# Reading a nanobody interface: edits against an Acidimicrobiales oxidase-family protein

Target, a Pyridoxamine 5'-phosphate oxidase family protein from Acidimicrobiales (possibly one domain of it): MRLIDDRSGLEVLGREECLRLLGAAGVGRVAVVEGGHPMIFPVNYVVDGEEVLFRTASGTKFDAAARGQVVAFEIDEADPIYHTGWSVVVTGRAEEVTDPERRATIDAGRLRPWAEGVKDHVVAVHTERVTGRRIVHVDKNVG

Starting binder, a nanobody of 113 residues: DVQLVESGGGLVQPGGSLRLSCAASESTISSYDMAWYRQGPGEQRELVAVIEVDGNALYADSVKGRFTISRDNAKNMVYLLMSNLRPEDTAVYYCNREEEEPWGQGTQVTVSS

Predicted structure:
Amino acid sequence: MRLIDDRSGLEVLGREECLRLLGAAGVGRVAVVEGGHPMIFPVNYVVDGEEVLFRTASGTKFDAAARGQVVAFEIDEADPIYHTGWSVVVTGRAEEVTDPERRATIDAGRLRPWAEGVKDHVVAVHTERVTGRRIVHVDKNVG
Amino acid sequence: DVQLVESGGGLVQPGGSLRLSCAASESTISSYDMAWYRQGPGEQRELVAVIEVDGNALYADSVKGRFTISRDNAKNMVYLLMSNLRPEDTAVYYCNREEEEPWGQGTQVTVSS
Repeated sequence: MRLIDDRSGLEVLGREECLRLLGAAGVGRVAVVEGGHPMIFPVNYVVDGEEVLFRTASGTKFDAAARGQVVAFEIDEADPIYHTGWSVVVTGRAEEVTDPERRATIDAGRLRPWAEGVKDHVVAVHTERVTGRRIVHVDKNVG
Repeated sequence: DVQLVESGGGLVQPGGSLRLSCAASESTISSYDMAWYRQGPGEQRELVAVIEVDGNALYADSVKGRFTISRDNAKNMVYLLMSNLRPEDTAVYYCNREEEEPWGQGTQVTVSS
């Protein structure tokens, strides 16, 4: 059975499908609020357990804003030629990964550090609230 | 924690309408998504509609266009307006907050030809 969002007409994706889609993609967007203003930053990310991990460069507005507030993280895929597409949004508190052993494992993995000489932070967002939507195909041959 | 009482069910002819009510007590619903579920004879309980905190509604595709879920946070109430009822809508209907146990007694809807 499909659940349909009345506002958009899109299929609602369950948590399991959302987590599967998160694991298949490597670039997303983080939305933060700074001084009452929304900002969006593209990030490379990985999924580690039930957390989304990404890096921030120290001293940037993004770095200051992305740590310690509730943020939204979004990924999507769309193909307007085939009328397919979906999106996933994770909402949660963004917290710095400070444990040295966990940090070392992350640095050795798929989420590589910034270039030499750039100090950075690893930020985690727990997938406690995850929502997803998919374009519903309309069967044009059935009335 | 929350106590939910469903009402408004009954016997109707196909094509008829009913309005179900869900009265919440002991706890407010204003910060929670609320939902209606149904369980037909010999079937598993299935999700019918969700009314989100911000007032957005989600519907099973089998009822979209026929059912309308709404909430009144001031009265701590959730409603399900069912129109153009069909025999396959026959079920016990349950209101719930995030699938929390225990479930209420539900309200029976019977659509008979």

Binder residues are numbered straight along the chain, not by an antibody scheme. Every structure and binding effect here is a computed estimate, and only experiments could show whether any of these designs binds.

The site centers on the target's first residues, M1 to R7, with V12, G14 and R15 nearby and a strand carrying R129, T131 and R133. It mixes greasy side chains (L3, I4, V12) with acids (D5, D6) and many arginines.

The starting binder meets it mainly through CDR2. The backbones of binder A57 and Y59 hydrogen-bond to those of target D6 and I4. Binder D54 forms a salt bridge with target R7, N56 hydrogen-bonds to D5 and R7, and L58 sits against L3, D5 and V12. Framework residues help: D61 pairs with target R2, and K64 with D6.

Each mutant below is compared with the reference, the best design so far. At first, that is the starting binder.

## A57->W and Y59->V

Q: After A57->W and Y59->V, both in CDR2, how well does this binder bind?

A: Probably far less well than before, so the reference stays. In the reference, both residues hydrogen-bond through their backbones, A57 to target D6 and Y59 to I4, and the Y59 side chain also rests against D6. The mutant has no reliable predicted pose, so its new contacts cannot be read. Perhaps the bulk of tryptophan is hard to fit at 57, but the two edits are not separated.

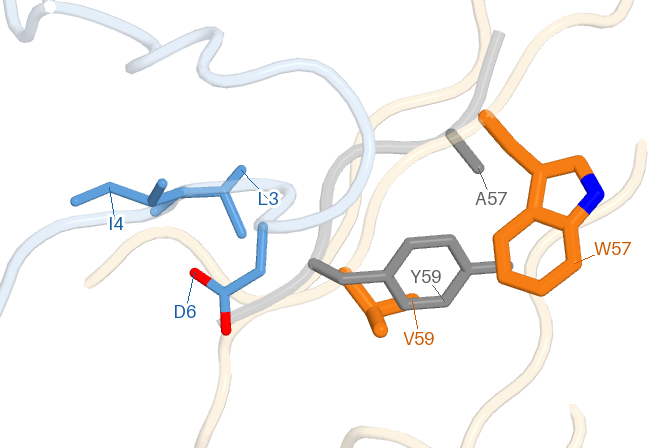
Close-up of Y59->V and A57->W, old side chains gray and new ones orange, with target residues L3, I4 and D6 in blue. Each close-up shows one of several predicted models, with close polar atoms joined by dashes; a bond that most other predictions lack is treated as absent in the text.

## G55->E and Y59->A

Q: What happens to binding of the target when the binder carries G55->E and Y59->A?

A: Binding probably deteriorates, and by a wide margin; the reference is kept. G55, in CDR2, makes only slight contact with target R7, while Y59 covers part of D6. Glutamate could in principle attract R7, yet the model settles on no dependable pose. One likely cost is that alanine is too small to replace tyrosine's contact with D6.

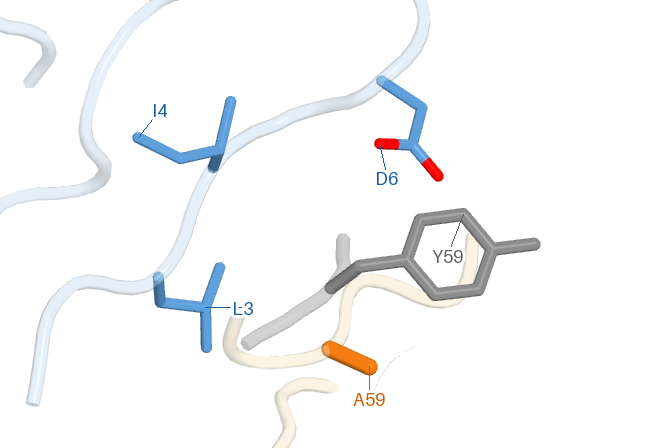
Close-up of Y59->A, with target residues L3, I4 and D6.

## N56->Q and Y59->F

Q: Tell me what N56->Q and Y59->F do to affinity for the target.

A: They are predicted to lower it, clearly though not drastically, and neither edit is carried forward. N56 hydrogen-bonds to target D5 and R7 and lies against R7; Y59 touches D6. Both edits are conservative: glutamine is a longer amide, and phenylalanine is tyrosine without its hydroxyl. The mutant's pose is too uncertain to show which contact suffers. The extra length at 56 may be unwelcome, but that is only a guess.

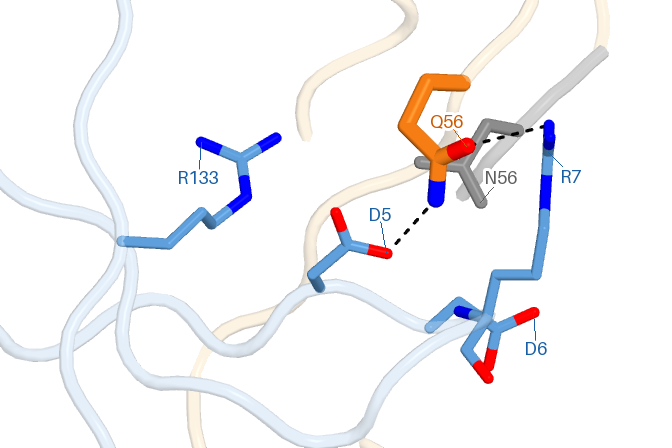
Close-up of N56->Q, with target residues D5, D6, R7 and R133.

## A57->G and L58->F

Q: After A57->G and L58->F, how well does this binder bind?

A: Probably much less well than the reference, which remains in place. A57 contributes a backbone hydrogen bond to target D6. Its neighbor L58 fills a partly greasy patch formed by L3, D5 and V12. No trustworthy pose emerges for the mutant. Phenylalanine is also greasy, so any fault there would more likely lie in its size or shape than in its polarity. The pair alone cannot say which edit does the harm.

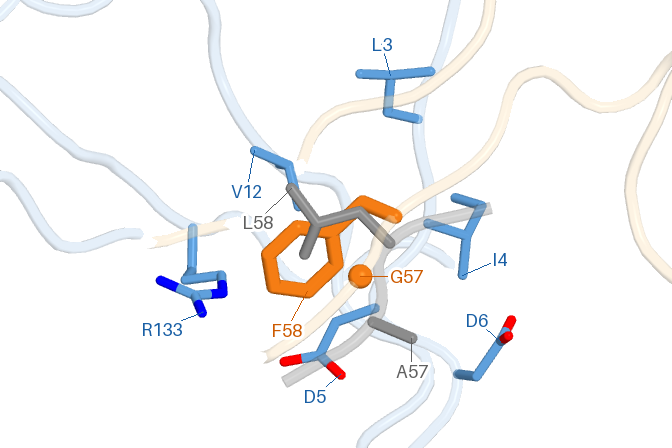
Close-up of L58->F and A57->G, with target residues L3, I4, D5, D6, V12 and R133.

## N56->Q and Y59->V

Q: What happens to binding of the target when the binder carries N56->Q and Y59->V?

A: Binding probably weakens by a plain margin, and the reference holds. Glutamine again replaces the asparagine that bonds to target D5 and R7, this time beside a valine in place of the tyrosine next to D6. The predicted pose is again unreliable. Valine is smaller and lacks the aromatic ring, which may cost contact with D6, although glutamine could be responsible instead.

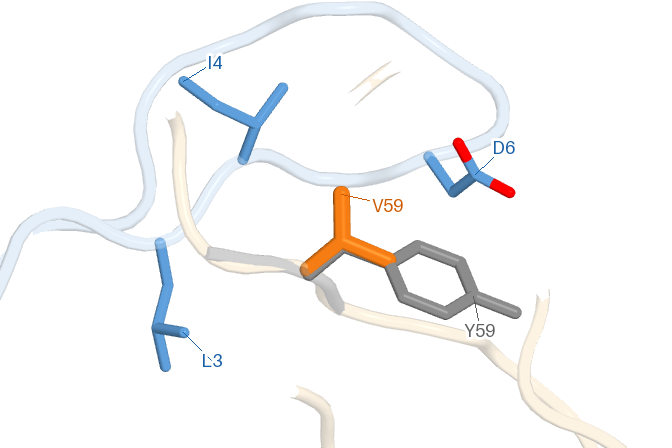
Close-up of Y59->V, with target residues L3, I4 and D6.

## N56->R and A57->S

Q: Tell me what N56->R and A57->S do to affinity for the target.

A: They are predicted to lower it sharply, so both are dropped. N56 is the reference's polar link to target D5 and R7, and A57 gives the backbone bond to D6. The mutant has no firm pose. Arginine could be drawn to D5, but it also brings positive charge close to R7, and that repulsion is a plausible part of the loss. Serine is a small change, though its share remains unknown.

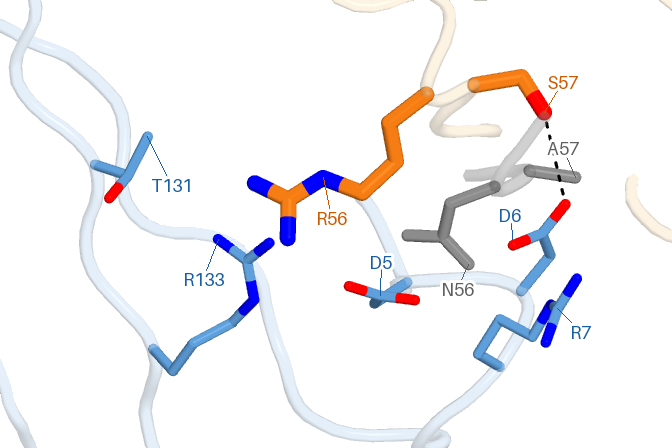
Close-up of N56->R and A57->S, with target residues D5, D6, R7, T131 and R133.

## V50->L and N56->L

Q: After V50->L and N56->L, how well does this binder bind?

A: Probably far less well than before, and the reference is unchanged. V50, in CDR2, only grazes target L3, whereas N56 hydrogen-bonds to D5 and R7. The model offers no pose worth trusting. Leucine cannot make side-chain hydrogen bonds, so placing it at 56, among charged target residues, probably hurts. The effect of the slightly larger side chain at 50 is not isolated.

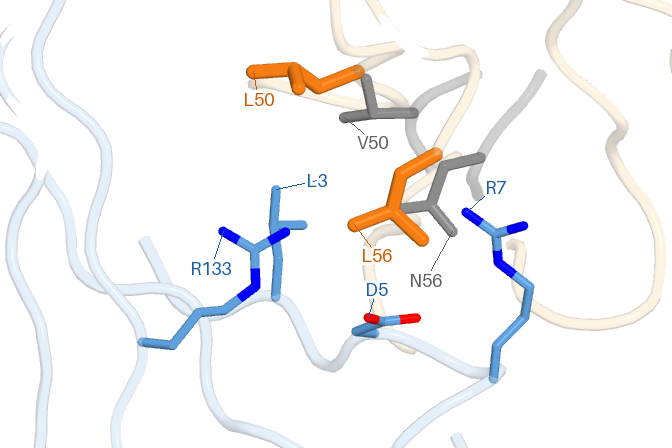
Close-up of N56->L and V50->L, with target residues L3, D5, R7 and R133.

## S31->P and E98->Y

Q: What happens to binding of the target when the binder carries S31->P in CDR1 and E98->Y in CDR3?

A: Binding probably improves by a plain margin, and this mutant becomes the new reference. Neither original residue has a steady target contact. P31 still has none, and Y98 only skims L3. The larger gains appear elsewhere: binder D33 and E52 now form salt bridges with target R129, and L47 rests on M1. Removing a negative charge at 98 may help, but the direct contacts do not explain how the edits bring these gains about.

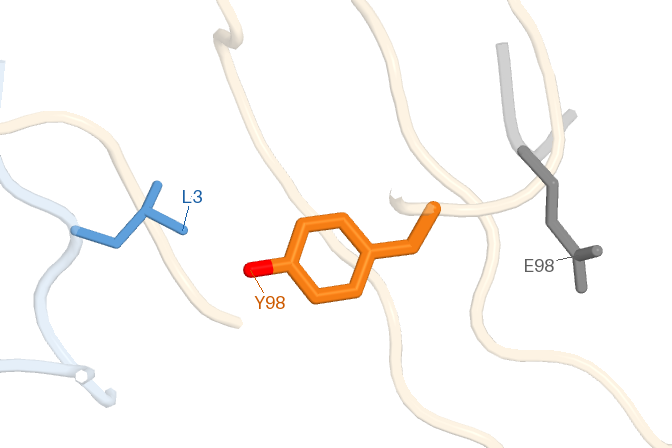
Close-up of E98->Y, with target residue L3.

## A57->K and Y98->E

Q: Tell me what A57->K and Y98->E do to affinity for the target.

A: They are predicted to lower it greatly; the reference keeps A57 and Y98. K57 retains the backbone hydrogen bond to target D6, so that bond alone does not secure good binding. Y98->E restores the starting residue and gives up the light touch on L3. The salt bridges from binder D33 and E52 to R129 vanish, as does L47's contact with M1. Losing those charge pairs is a likely reason for the fall, whichever edit causes it.

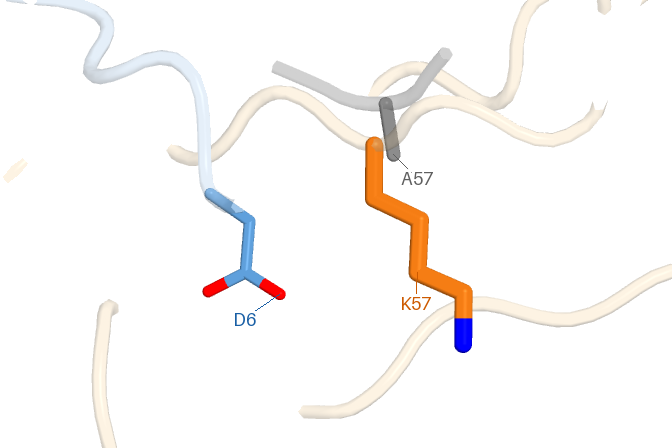
Close-up of A57->K, with target residue D6.

## E52->W and L58->I

Q: After E52->W and L58->I, how well does this binder bind?

A: Probably far less well than the reference, which stands. In the reference, E52 in CDR2 forms salt bridges with target R129 and R133, while L58 packs against D5 and V12. The mutant's own pose is not dependable. Tryptophan has no negative charge to offer the two arginines, a likely loss. Isoleucine keeps the greasy character at 58 but changes its shape, and its effect cannot be separated.

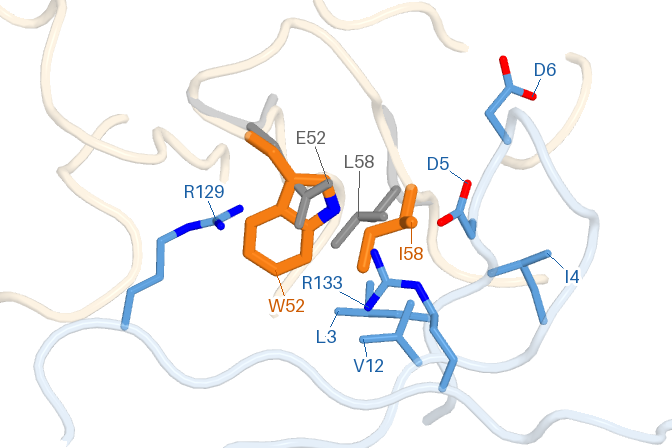
Close-up of L58->I and E52->W, the variant laid onto the earlier design's pose, with target residues L3, I4, D5, D6, V12, R129 and R133.

## V53->I and N56->R

Q: What happens to binding of the target when the binder carries V53->I and N56->R?

A: Binding probably deteriorates badly, and neither edit is kept. V53, in CDR2, has a faint contact with target R129; N56 bonds to D5 and R7. With no confident placement, the new contacts stay unknown. Arginine at 56 again puts positive charge near R7, which may be the greater problem, since V53->I adds only a little greasy bulk.

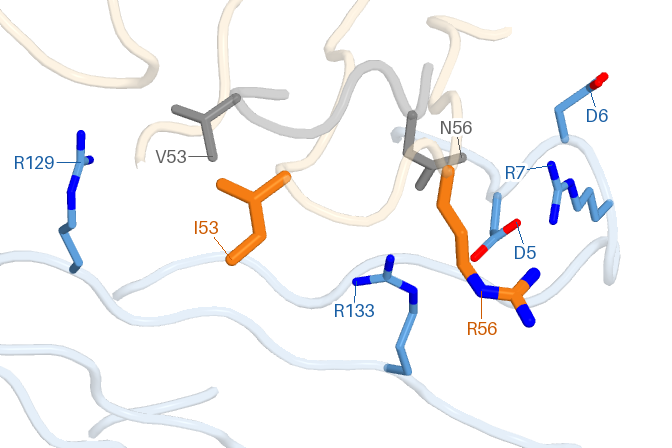
Close-up of N56->R and V53->I, with target residues D5, D6, R7, R129 and R133.

## G55->W and L58->Y

Q: Tell me what G55->W and L58->Y do to affinity for the target.

A: They are predicted to lower it by a large amount, so the reference carries on. G55 lies lightly by target R7, and L58 packs on D5 and V12. The mutant yields no pose to rely on. Two large aromatic side chains replace a glycine and a leucine, and crowding is a reasonable suspicion. Which of them matters more is unresolved.

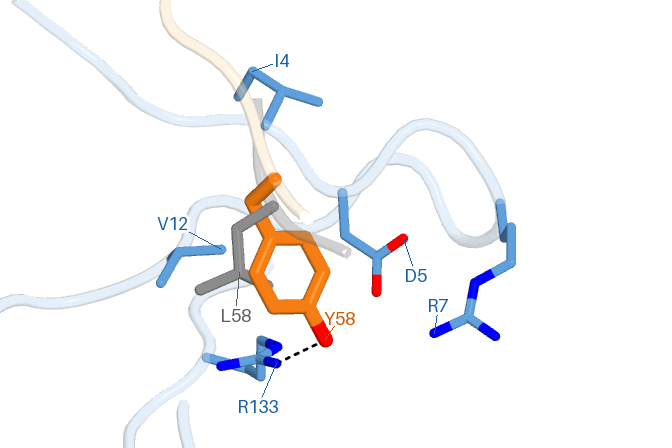
Close-up of L58->Y, with target residues I4, D5, R7, V12 and R133.

## D33->S and Y59->L

Q: After D33->S in CDR1 and Y59->L in CDR2, how well does this binder bind?

A: Probably less well than before, by a plain margin, and the reference is retained. S33 has no steady target contact where D33 had a salt bridge with R129. L59 keeps the backbone bond to I4 but loses the tyrosine's packing on D6. Binder E52 also loses its salt bridges with R129 and R133, and L47 leaves M1. Uncharged serine cannot replace aspartate's charge pairing, a probable part of the drop.

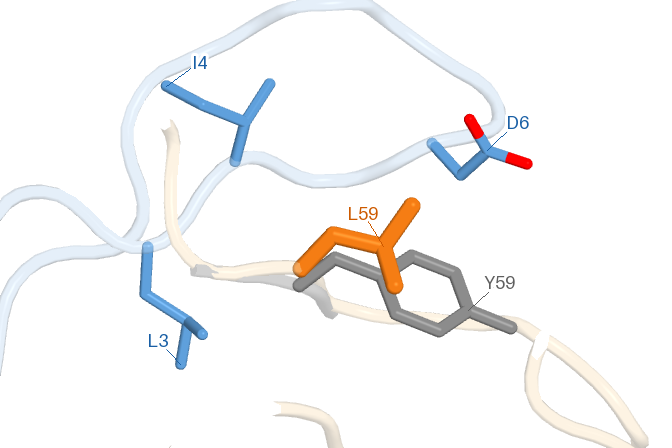
Close-up of Y59->L, with target residues L3, I4 and D6.

## V53->I and A57->G

Q: What happens to binding of the target when the binder carries V53->I and A57->G?

A: Binding probably improves, again by a plain margin, and both edits enter the new reference. I53 now packs on target R129, which V53 only brushed. G57 preserves the backbone hydrogen bond to D6. The one listed loss is L47's contact with M1. The extra greasy surface at 53 is a plausible source of the gain, though glycine's contribution is not isolated.

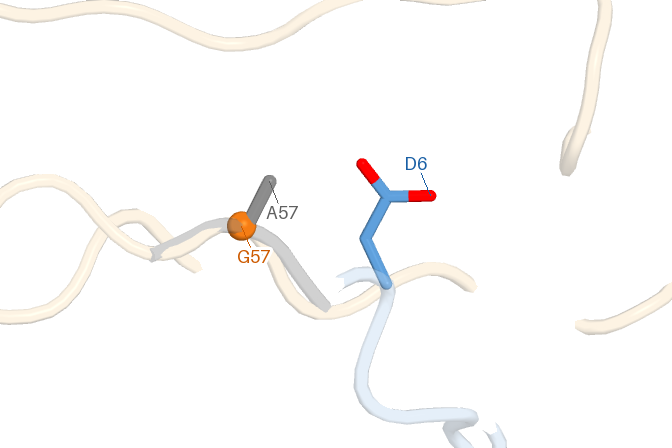
Close-up of A57->G, with target residue D6.

## D33->R and Y59->N

Q: Tell me what D33->R and Y59->N do to affinity for the target.

A: They are predicted to lower it severely, leaving the reference as it was. D33 pairs with target R129, and Y59 combines its backbone bond to I4 with packing on D6. The mutant's pose is not credible enough to interpret. Arginine at 33 would set positive charge against positive charge, a likely penalty, while the smaller asparagine at 59 may add its own.

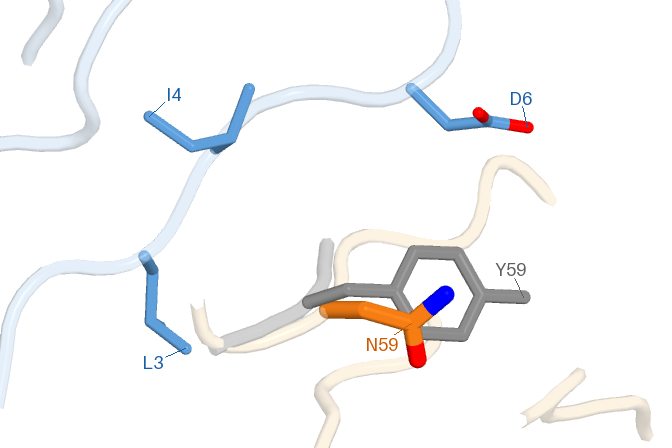
Close-up of Y59->N, the variant laid onto the earlier design's pose, with target residues L3, I4 and D6.

## D54->N and E99->W

Q: After D54->N in CDR2 and E99->W in CDR3, how well does this binder bind?

A: Probably less well than the reference, clearly but not drastically, so neither edit is adopted. D54's salt bridge with target R7 gives way to a hydrogen bond from N54's backbone. E99's side chain had bonded to the backbone of R15; W99 instead packs on G14 and R15. Binder D61 also loses its backbone bond to R2. Giving up two negative charges near arginines probably outweighs the added aromatic contact.

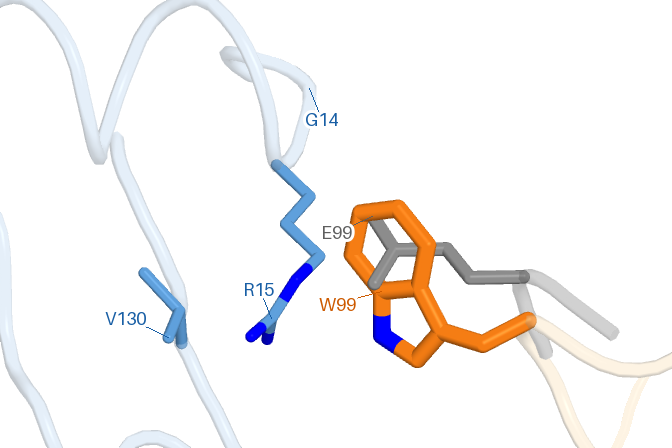
Close-up of E99->W, with target residues G14, R15 and V130.

## D33->W and N56->W

Q: What happens to binding of the target when the binder carries D33->W and N56->W?

A: Binding probably falls steeply, and the reference survives unchanged. It relies on D33 for a salt bridge with target R129 and on N56 for a hydrogen bond to D5 and packing on R7. No firm pose is found for the mutant. Tryptophan cannot supply the lost negative charge at 33, and its bulk may also be awkward at 56.

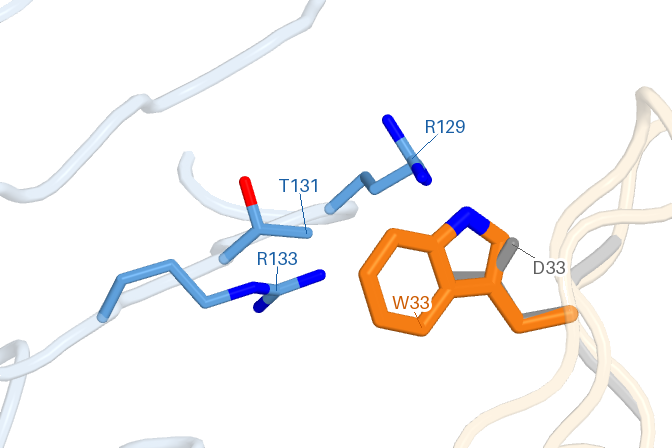
Close-up of D33->W, the variant laid onto the earlier design's pose, with target residues R129, T131 and R133.

## The best design

The overall best is the starting binder with S31->P, V53->I, A57->G and E98->Y. Its predicted binding is far better than the start's, and confidence in its modelled interface is moderate.

Final binder: DVQLVESGGGLVQPGGSLRLSCAASESTISPYDMAWYRQGPGEQRELVAVIEIDGNGLYADSVKGRFTISRDNAKNMVYLLMSNLRPEDTAVYYCNRYEEEPWGQGTQVTVSS

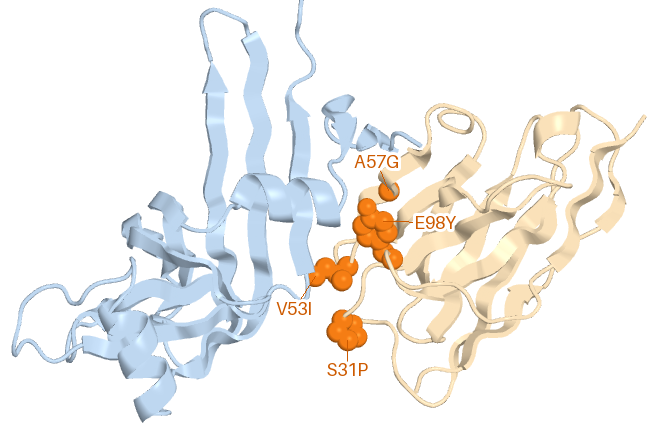
The whole final complex, target pale blue and binder pale orange, with the side chains that differ from the start shown as orange spheres.

## What this target wants from a binder

The predictions favor negative charge facing the target's arginines: D33 toward R129, E52 toward R129 and R133, D54 toward R7, and E99 by R15. Every mutant that replaces one of these acids is predicted to be worse, though always with a second edit present. The match is not perfect, since E52 also lies close to the target's acidic D5.

Position 56 favors a compact polar side chain. Glutamine, arginine, leucine and tryptophan all accompany losses there. Position 58 favors leucine over phenylalanine, isoleucine or tyrosine, and 59 favors tyrosine over every replacement tried, including phenylalanine. Because these edits came in pairs, each preference is likely rather than proven.

Position 57 mainly offers its backbone to D6. Glycine appears in one poor mutant and one improved one, so it seems acceptable in the right company; tryptophan, serine and lysine appear only in poor ones. At 53, isoleucine looks useful against R129 when N56 is left alone. P31 and Y98 arrive together with a gain, but their few contacts do not explain it.

What to avoid, then, is positive charge facing the arginines, bulky aromatics within CDR2 beyond Y59, and any trade of a working charge pair for greasy surface.